# Reshaping a minibinder against a general secretion pathway domain protein

The target is a general secretion pathway domain protein from Bacillaceae.

Target sequence, possibly a single domain: MRYRMGPLEKEEVAGYIEHRMKQAGAKHPIFTPSALEAIALQSRGWPRVINTLATTCLLYGYQLKKEAIDEEVVRMAAEEMGY

Starting minibinder: QILADWLLAVFLFVLEEILESAAEDDDDDDYLRRLARRFRRFIREHRDELREAFARRNGDDARLLERLLARLRTYAERNPVLREIYQEIQRVIQ

The predicted pose of the binder on its target:
């Protein structure tokens, strides 16, 4: 089910991101719990904002050779996007 | 090798996000253009690693990649931003 009608609850955001990562072939968690919480807070649960933050984080985290997407990467992504 | 496992997943996640953004038929062309520019750069900077990742992909990843590329080719016919992405991916595949 697509979450287009309203925002996700904070506790649902992590599951949404992890599901999408698994569907993309991720074999291990890529986002730290603190990163997932930061995305939940910054996005206020809106799926469009969740998607844009997560996508920007993945590109930054890989470029920076991070072993996991941490809160610092989320902060950088939010700044890039003007949040 | 964590980075190798990340590479294909990041590629597929971002490609899917681009396609979903294009399909929404909204006025956020600026977001799509910026994301596409970052994604093309990502592909160019990691061309050799992506080529290796494509060659070693498992069956589930192969099916997802094929499905996303088919969608991308359809959009590329009418959307120059997605056409440039398609062309960049084709240079990786040959």
């Amino acid at each position: 089910m697509r979450y287009r009608m309203g925002p996700l609850e904070k506790e649902e955001v992590a599951g949404y991101i992890e599901h999408r990562m698994k569907q993309a072939g991720a074999k291990h968690p890529i986002f730290t719990p603190s990163a997932l919480e930061a995305i939940a807070l910054q996005s206020r649960g809106w799926p469009r904002v969740i998607n844009t933050l997560a996508t920007t984080c993945l590109l930054y985290g890989y470029q920076l050779k991070k072993e996991a997407i941490d809160e610092e990467v989320v902060r950088m992504a939010a700044e890039e996007m003007g949040y | 090798q964590i980075l190798a496992d990340w590479l294909l997943a990041v590629f597929l996640f971002v490609l899917e996000e681009i396609l979903e953004s294009a399909a929404e038929d909204d006025d956020d062309d600026d977001y799509l253009r910026r994301l596409a520019r970052r994604f093309r750069r990502f592909i160019r900077e990691h061309r050799d690693e992506l080529r290796e990742a494509f060659a070693r992909r498992n069956g589930d990843d192969a099916r997802l990649l094929e499905r996303l590329l088919a969608r991308l080719r359809t959009y590329a016919e009418r959307n120059p931003v997605l056409r440039e992405i398609y062309q960049e991916i084709q240079r990786v595949i040959q």

All structures and binding effects described here are computed rather than measured, so they may be mistaken.

## Variant 1

L8I/Y31S/L35I is predicted to be neutral, and the starting sequence remains the working design. The binder's Ile35 meets target Thr55 as leucine did, and position 8 still only grazes target Ala24. Shrinking Tyr31 to serine gives up contact with target Thr52, which suggests that this ring is dispensable.

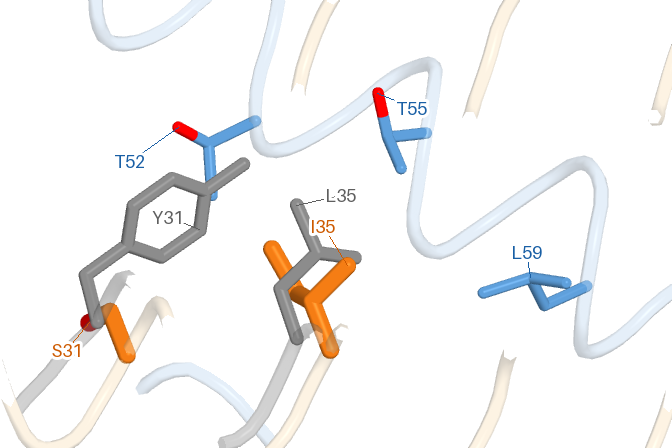
L35I and Y31S, with old side chains in gray, new ones in orange, and target Thr52, Thr55 and Leu59 in blue. Here and below, any dashes link polar atoms that lie close in one sampled model; a bond that most other predictions lack is treated as absent in the text.

## Variant 2

V14F/D26E/Y31D brings a large predicted loss. The binder's Val14 lies against target Thr55 and Leu59, whereas the bulkier phenylalanine keeps only Thr55. The other replacements remove a salt bridge to target Arg48 and the contact with target Thr52. The ring may fit poorly, but its effect cannot be separated from theirs.

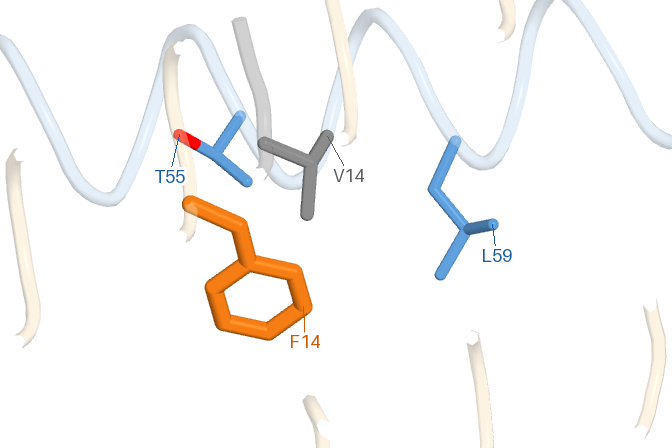
V14F beside target Thr55 and Leu59.

## Variant 3

W6F/L64R/V92I comes out level in the prediction and is not kept. The binder's Phe6 retains target Ile30 but trades tryptophan's other partners, including Tyr62 and Ile69, for Ala26 and His28. Binder Arg64 adds a hydrogen bond to the backbone of target Gln23, perhaps compensating, while position 92 stays off the interface.

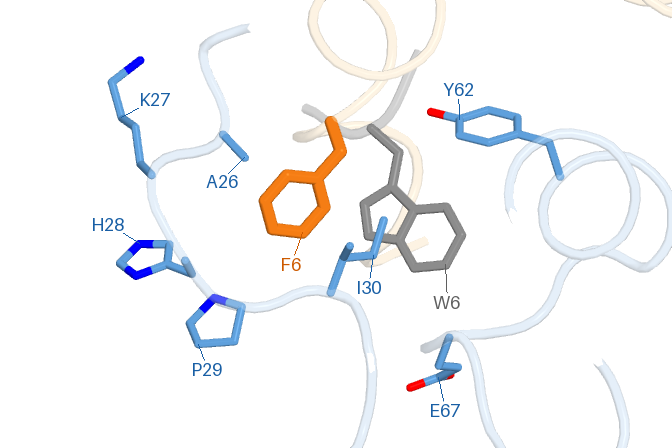
W6F with target Ala26, His28, Ile30 and Tyr62.

## Variant 4

F13H/H46E/D61V is predicted to be strongly deleterious. The binder's Phe13 nestles among target Arg20, Met21, Ala24, Ala54, Thr55 and Leu58. The smaller, more polar histidine loses Arg20, Ala24 and Ala54, and probably suits this largely nonpolar site less well. New hydrogen bonds, from His13 to target Thr55 and from Glu46 to target Tyr62, do not rescue the variant.

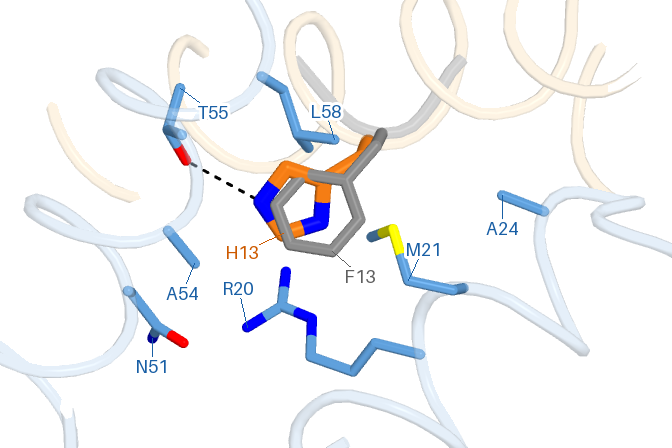
F13H among target Arg20, Met21, Ala24, Ala54, Thr55 and Leu58.

## Variant 5

D5N/W6F/V10T gives a predicted gain and becomes the working design. The binder's Asp5 hardly reached the target, but Asn5 hydrogen bonds to the backbone of target Gly25 and Lys27. Unlike a carboxylate, an amide can donate to backbone carbonyls, a plausible but unisolated source of the gain. Binder Phe6 here keeps much of tryptophan's site, including target Ile30, Tyr62 and Ile69, and Thr10 preserves valine's contact with target Leu58.

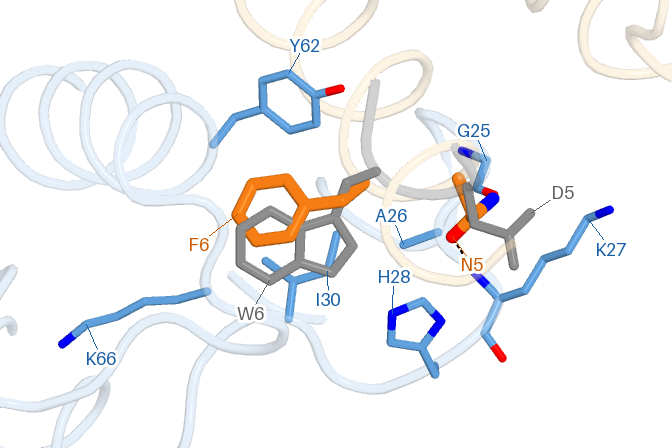
W6F and D5N near target Gly25, Ala26, Lys27, Ile30 and Tyr62.

## Variant 6

L12M/F13Y/D27V is predicted to be harmless, but is not carried forward. The binder's Tyr13 keeps phenylalanine's neighbours and adds target Ala24, which Met12 touches as leucine did. A six-membered aromatic ring therefore seems to suit position 13, with or without a hydroxyl. Val27 forfeits a salt bridge to target Arg48 at no evident net cost.

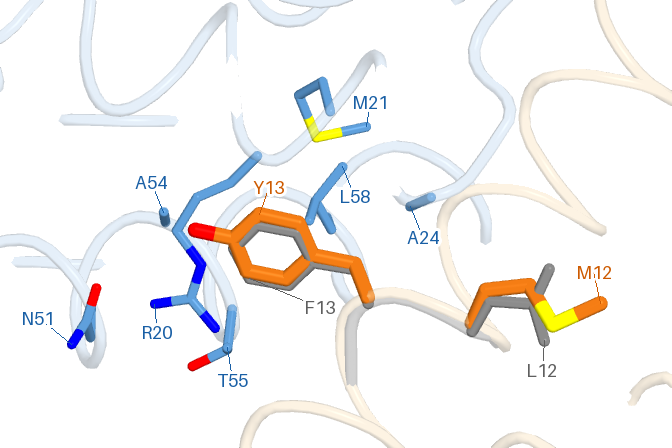
F13Y and L12M with target Arg20, Met21, Ala24, Thr55 and Leu58.

## Variant 7

With F6Y/A9Y/L35H, the binder is much less likely to bind, by the model. Its Tyr6 loses target Gly61, Glu67 and Ile69, while His35 keeps target Thr55 and adds Thr52. The large Tyr9 spreads over target Gly25, Ala26 and Ile30, and binder Asn5 loses its backbone hydrogen bonds, possibly because the new ring crowds it out.

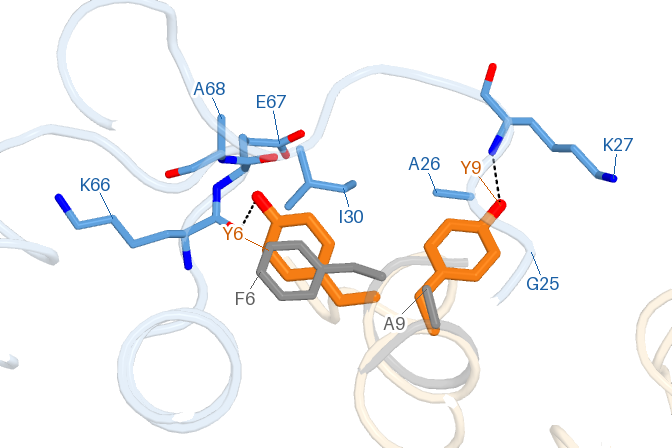
F6Y and A9Y beside target Gly25, Ala26, Ile30 and Glu67.

## Variant 8

F6I/R38L/F42Q comes out far behind in the prediction. Of phenylalanine's partners, the binder's Ile6 retains only target Ile30. Gln42 loses target Tyr62, and Leu38 cannot form arginine's salt bridge to target Glu80. Removing the binder's phenyl rings from around Tyr62 is a likely cause, since neither replacement offers a similarly broad nonpolar face.

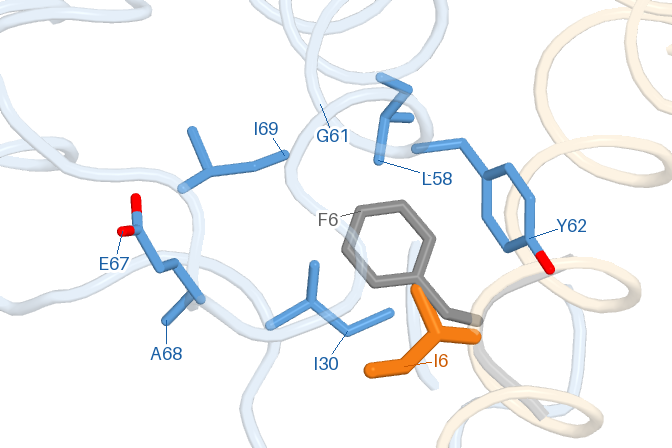
F6I with target Ile30, Gly61, Tyr62 and Ile69.

## Variant 9

I2R/L3R/A9T is predicted to be beneficial, and all three replacements join the working design. Where the binder's Ala9 touched only target Ala26, Thr9 also reaches Met21, Ala24 and Ile30 and hydrogen bonds to the Ala26 backbone. Threonine supplies a methyl and a hydroxyl with little added bulk.

Binder Arg3 keeps leucine's contacts with target Tyr62 and Lys65 while adding hydrogen bonds to the backbone of Tyr62 and Lys66. Binder position 2 shifts from target Glu67 to His28. The new backbone bonds may explain the result, though no single replacement can be credited.

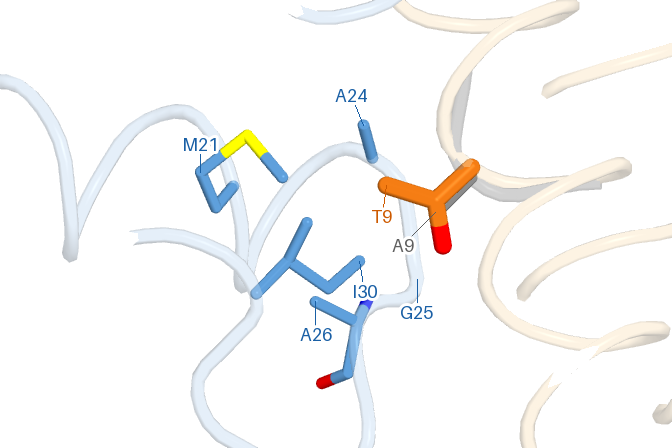
A9T among target Met21, Ala24, Gly25, Ala26 and Ile30.

## Variant 10

V14A/A22V/R38L yields no clear predicted change, so the working design stands. The binder's Ala14 largely withdraws from target Thr55 and Leu59, and position 22 remains away from the target. Leu38 exchanges the salt bridge to target Glu80 for simple contact with Tyr60 and Glu80. Binder Arg37 takes over the bridge, which may soften the change.

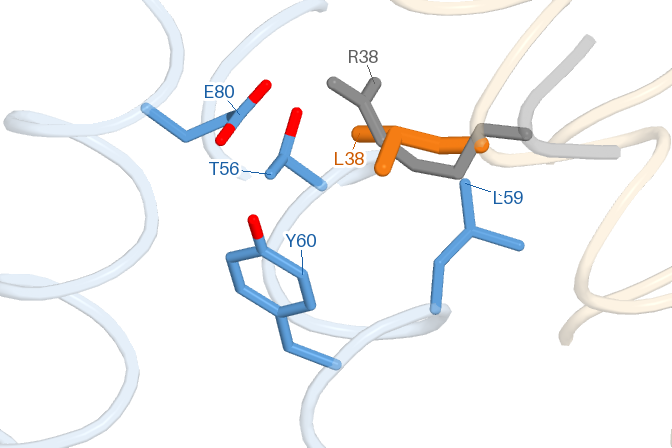
R38L near target Thr56, Leu59, Tyr60 and Glu80.

## Variant 11

L12F/E17D/Y31V is predicted to be neutral and is set aside. The binder's shorter Asp17 loses the salt bridge to target Arg2 but holds the one to Arg20, which may be enough. Phe12 rests on target Ala24 as leucine did. Val31 leaves target Thr52, again suggesting that this contact matters little.

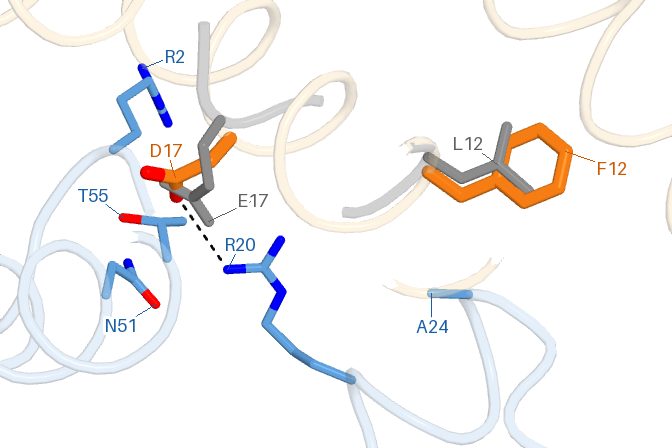
E17D and L12F with target Arg2, Arg20, Ala24 and Asn51.

## Variant 12

E20D/L35T/R38L comes out even with the working design in the prediction. Binder positions 20 and 38 lose their salt bridges to target Arg2 and Glu80, and Thr35 only skims target Thr55. Those bridges may be worth little because water competes for the charges, or a new one from binder Asp27 to target Arg48 may compensate.

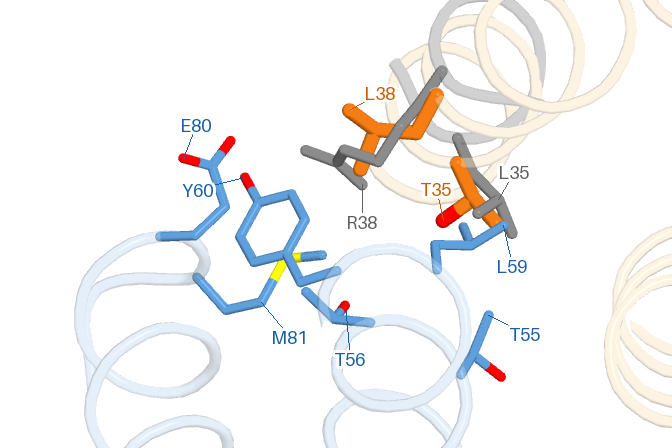
R38L and L35T beside target Thr55, Leu59, Tyr60 and Glu80.

## Variant 13

For E20D/R38L/H46N, there is neither a predicted gain nor a loss. The bridges to target Arg2 and Glu80 disappear again, strengthening the case that they are optional. The binder's Asn46 stays against target Tyr62, like histidine, and adds a hydrogen bond to Gln63, while binder Glu49 loses its bond to Tyr62.

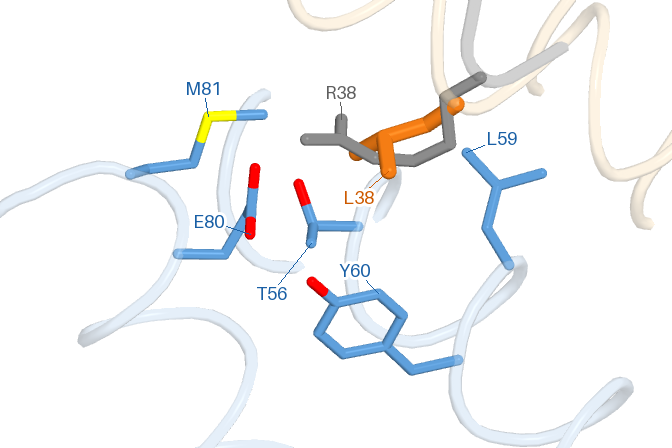
R38L with target Leu59, Tyr60, Glu80 and Met81.

## Variant 14

D30P/E45R/Q90M leaves the binder about as likely to bind, by the model. Its positions 30 and 90 make no lasting target contact before or after replacement. The longer Arg45 settles against target Gln63, which glutamate only brushed, without apparent benefit.

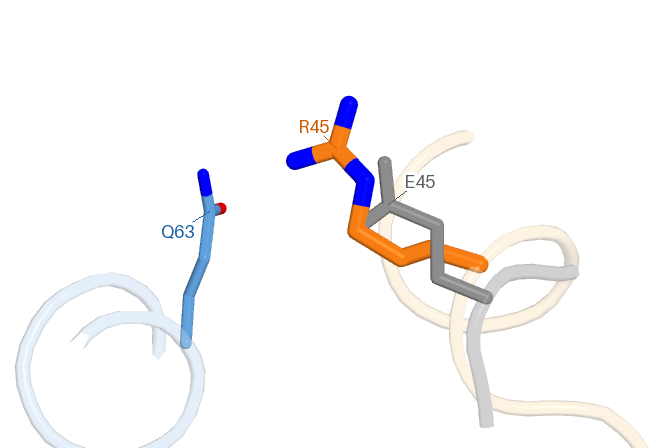
E45R beside target Gln63.

## Variant 15

R2A/E17P/A23Q is predicted to be harmful. The binder's Pro17 loses glutamate's salt bridges to target Arg2 and Arg20 and its contact with Asn51. Proline also lacks a backbone amide hydrogen and may distort the first helix. Binder Ala2 nearly lets go of target His28, another possible cost, while position 23 stays clear of the target.

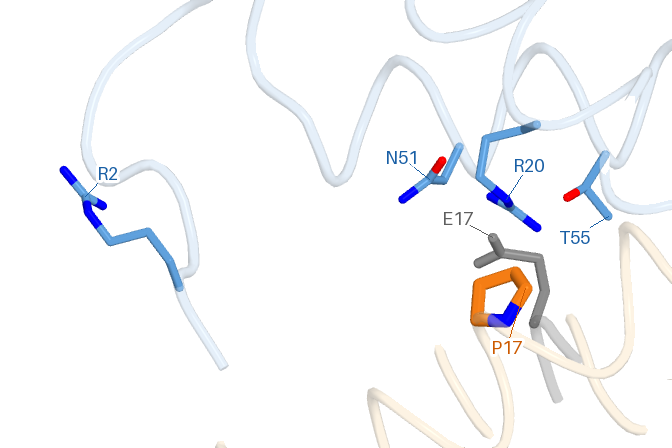
E17P near target Arg2, Arg20, Asn51 and Thr55.

## Variant 16

F6D/L7W/D61E produces a large predicted loss. The binder's Asp6 abandons target Ile30, Gly61, Tyr62 and Ile69 for a hydrogen bond to His28, and binder Arg3 and Asn5 lose bonds to the target backbone. A small charged group probably cannot stand in for the ring. Trp7 keeps target Tyr62 and Glu61 gains a salt bridge to target Lys27, but this is not enough.

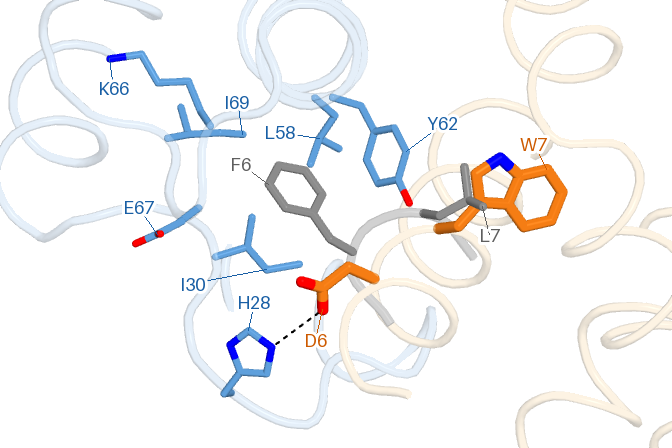
F6D and L7W with target His28, Ile30, Tyr62 and Ile69.

## Variant 17

R3E/L35F/F42I falls far behind in the prediction. The binder's Glu3 cannot donate arginine's hydrogen bonds to the backbone of target Tyr62 and Lys66, and scarcely reaches Lys65. Phe35 and Ile42 keep their predecessors' contacts and add target Leu59 and Gln63, respectively, which makes position 3 the likeliest cause.

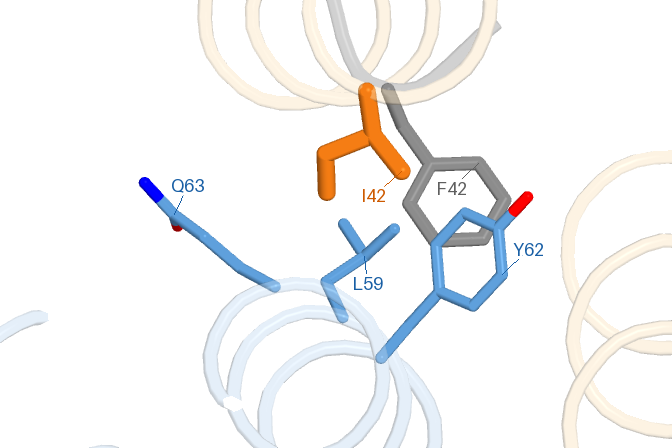
F42I beside target Leu59, Tyr62 and Gln63.

## Variant 18

L7N/T9V/V14I is predicted to be very harmful. The binder's Val9 resembles threonine in shape but has no hydroxyl, and loses the bond to target Ala26 along with contact to Met21 and Ala24. Polar Asn7 pulls away from target Tyr62, and binder Arg3 loses its backbone bonds. Ile14 keeps valine's partners, so positions 7 and 9 seem more responsible.

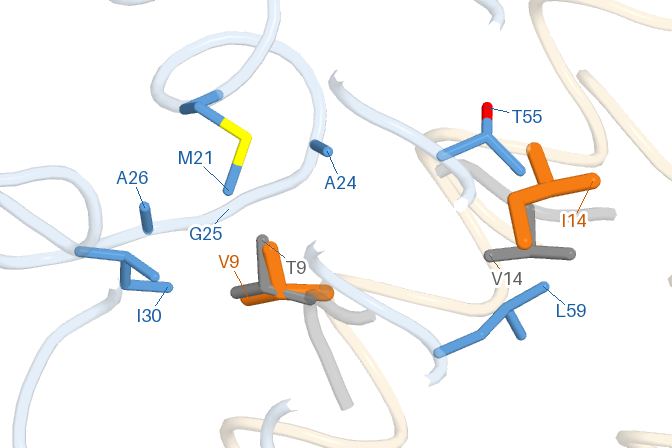
T9V and V14I with target Met21, Ala24, Ala26, Ile30, Thr55 and Leu59.

## Variant 19

E20A/E49Q/L64E is predicted to be neutral, leaving the working design unchanged. The binder gives up Glu20's salt bridge to target Arg2, Glu49's hydrogen bond to target Tyr62 and Leu64's contact with target Ala24. These interactions appear to be secondary.

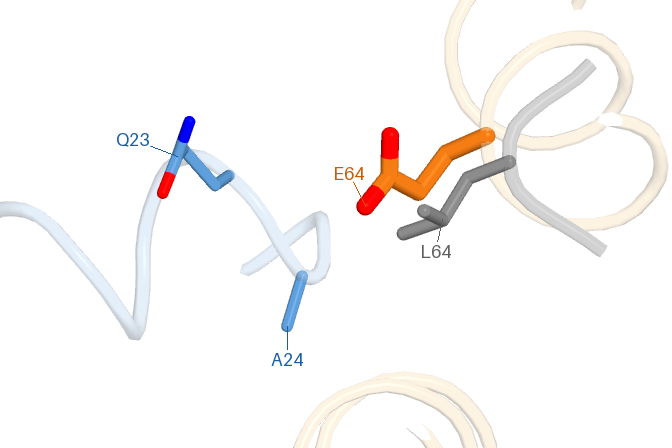
L64E near target Gln23 and Ala24.

## The resulting design

The best design combines variants 5 and 9, giving I2R/L3R/D5N/W6F/A9T/V10T. It comes out far ahead of the start in the prediction, and its interface is modelled with confidence.

Final sequence: QRRANFLLTTFLFVLEEILESAAEDDDDDDYLRRLARRFRRFIREHRDELREAFARRNGDDARLLERLLARLRTYAERNPVLREIYQEIQRVIQ

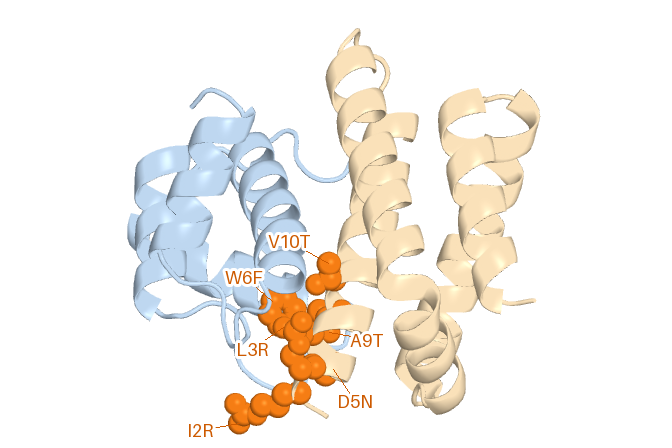
The whole final complex, with the target in pale blue, the binder in pale orange and side chains that differ from the start as orange spheres.

## What this target wants from a binder

The predictions favor an interface carried by the binder's first helix, although grouped replacements make each position's role an inference. They favor side chains that hydrogen bond to the target backbone: arginine at binder position 3, asparagine at 5 and compact threonine at 9. They also favor phenylalanine at 6, against target Ile30 and Tyr62, and phenylalanine or tyrosine at 13, against target Met21 and Leu58. Binder Leu7 and Phe42 beside target Tyr62, a small residue at 14 and an acid at 17 facing target Arg20 all seem worth keeping.

The predictions disfavor variants with an acid at binder position 3, a nonaromatic residue at 6, asparagine at 7, tyrosine or valine at 9, histidine at 13, a bulky ring at 14 or proline at 17. Binder positions 20, 31, 38, 49 and 64 are more forgiving, and can lose their contacts with little predicted effect.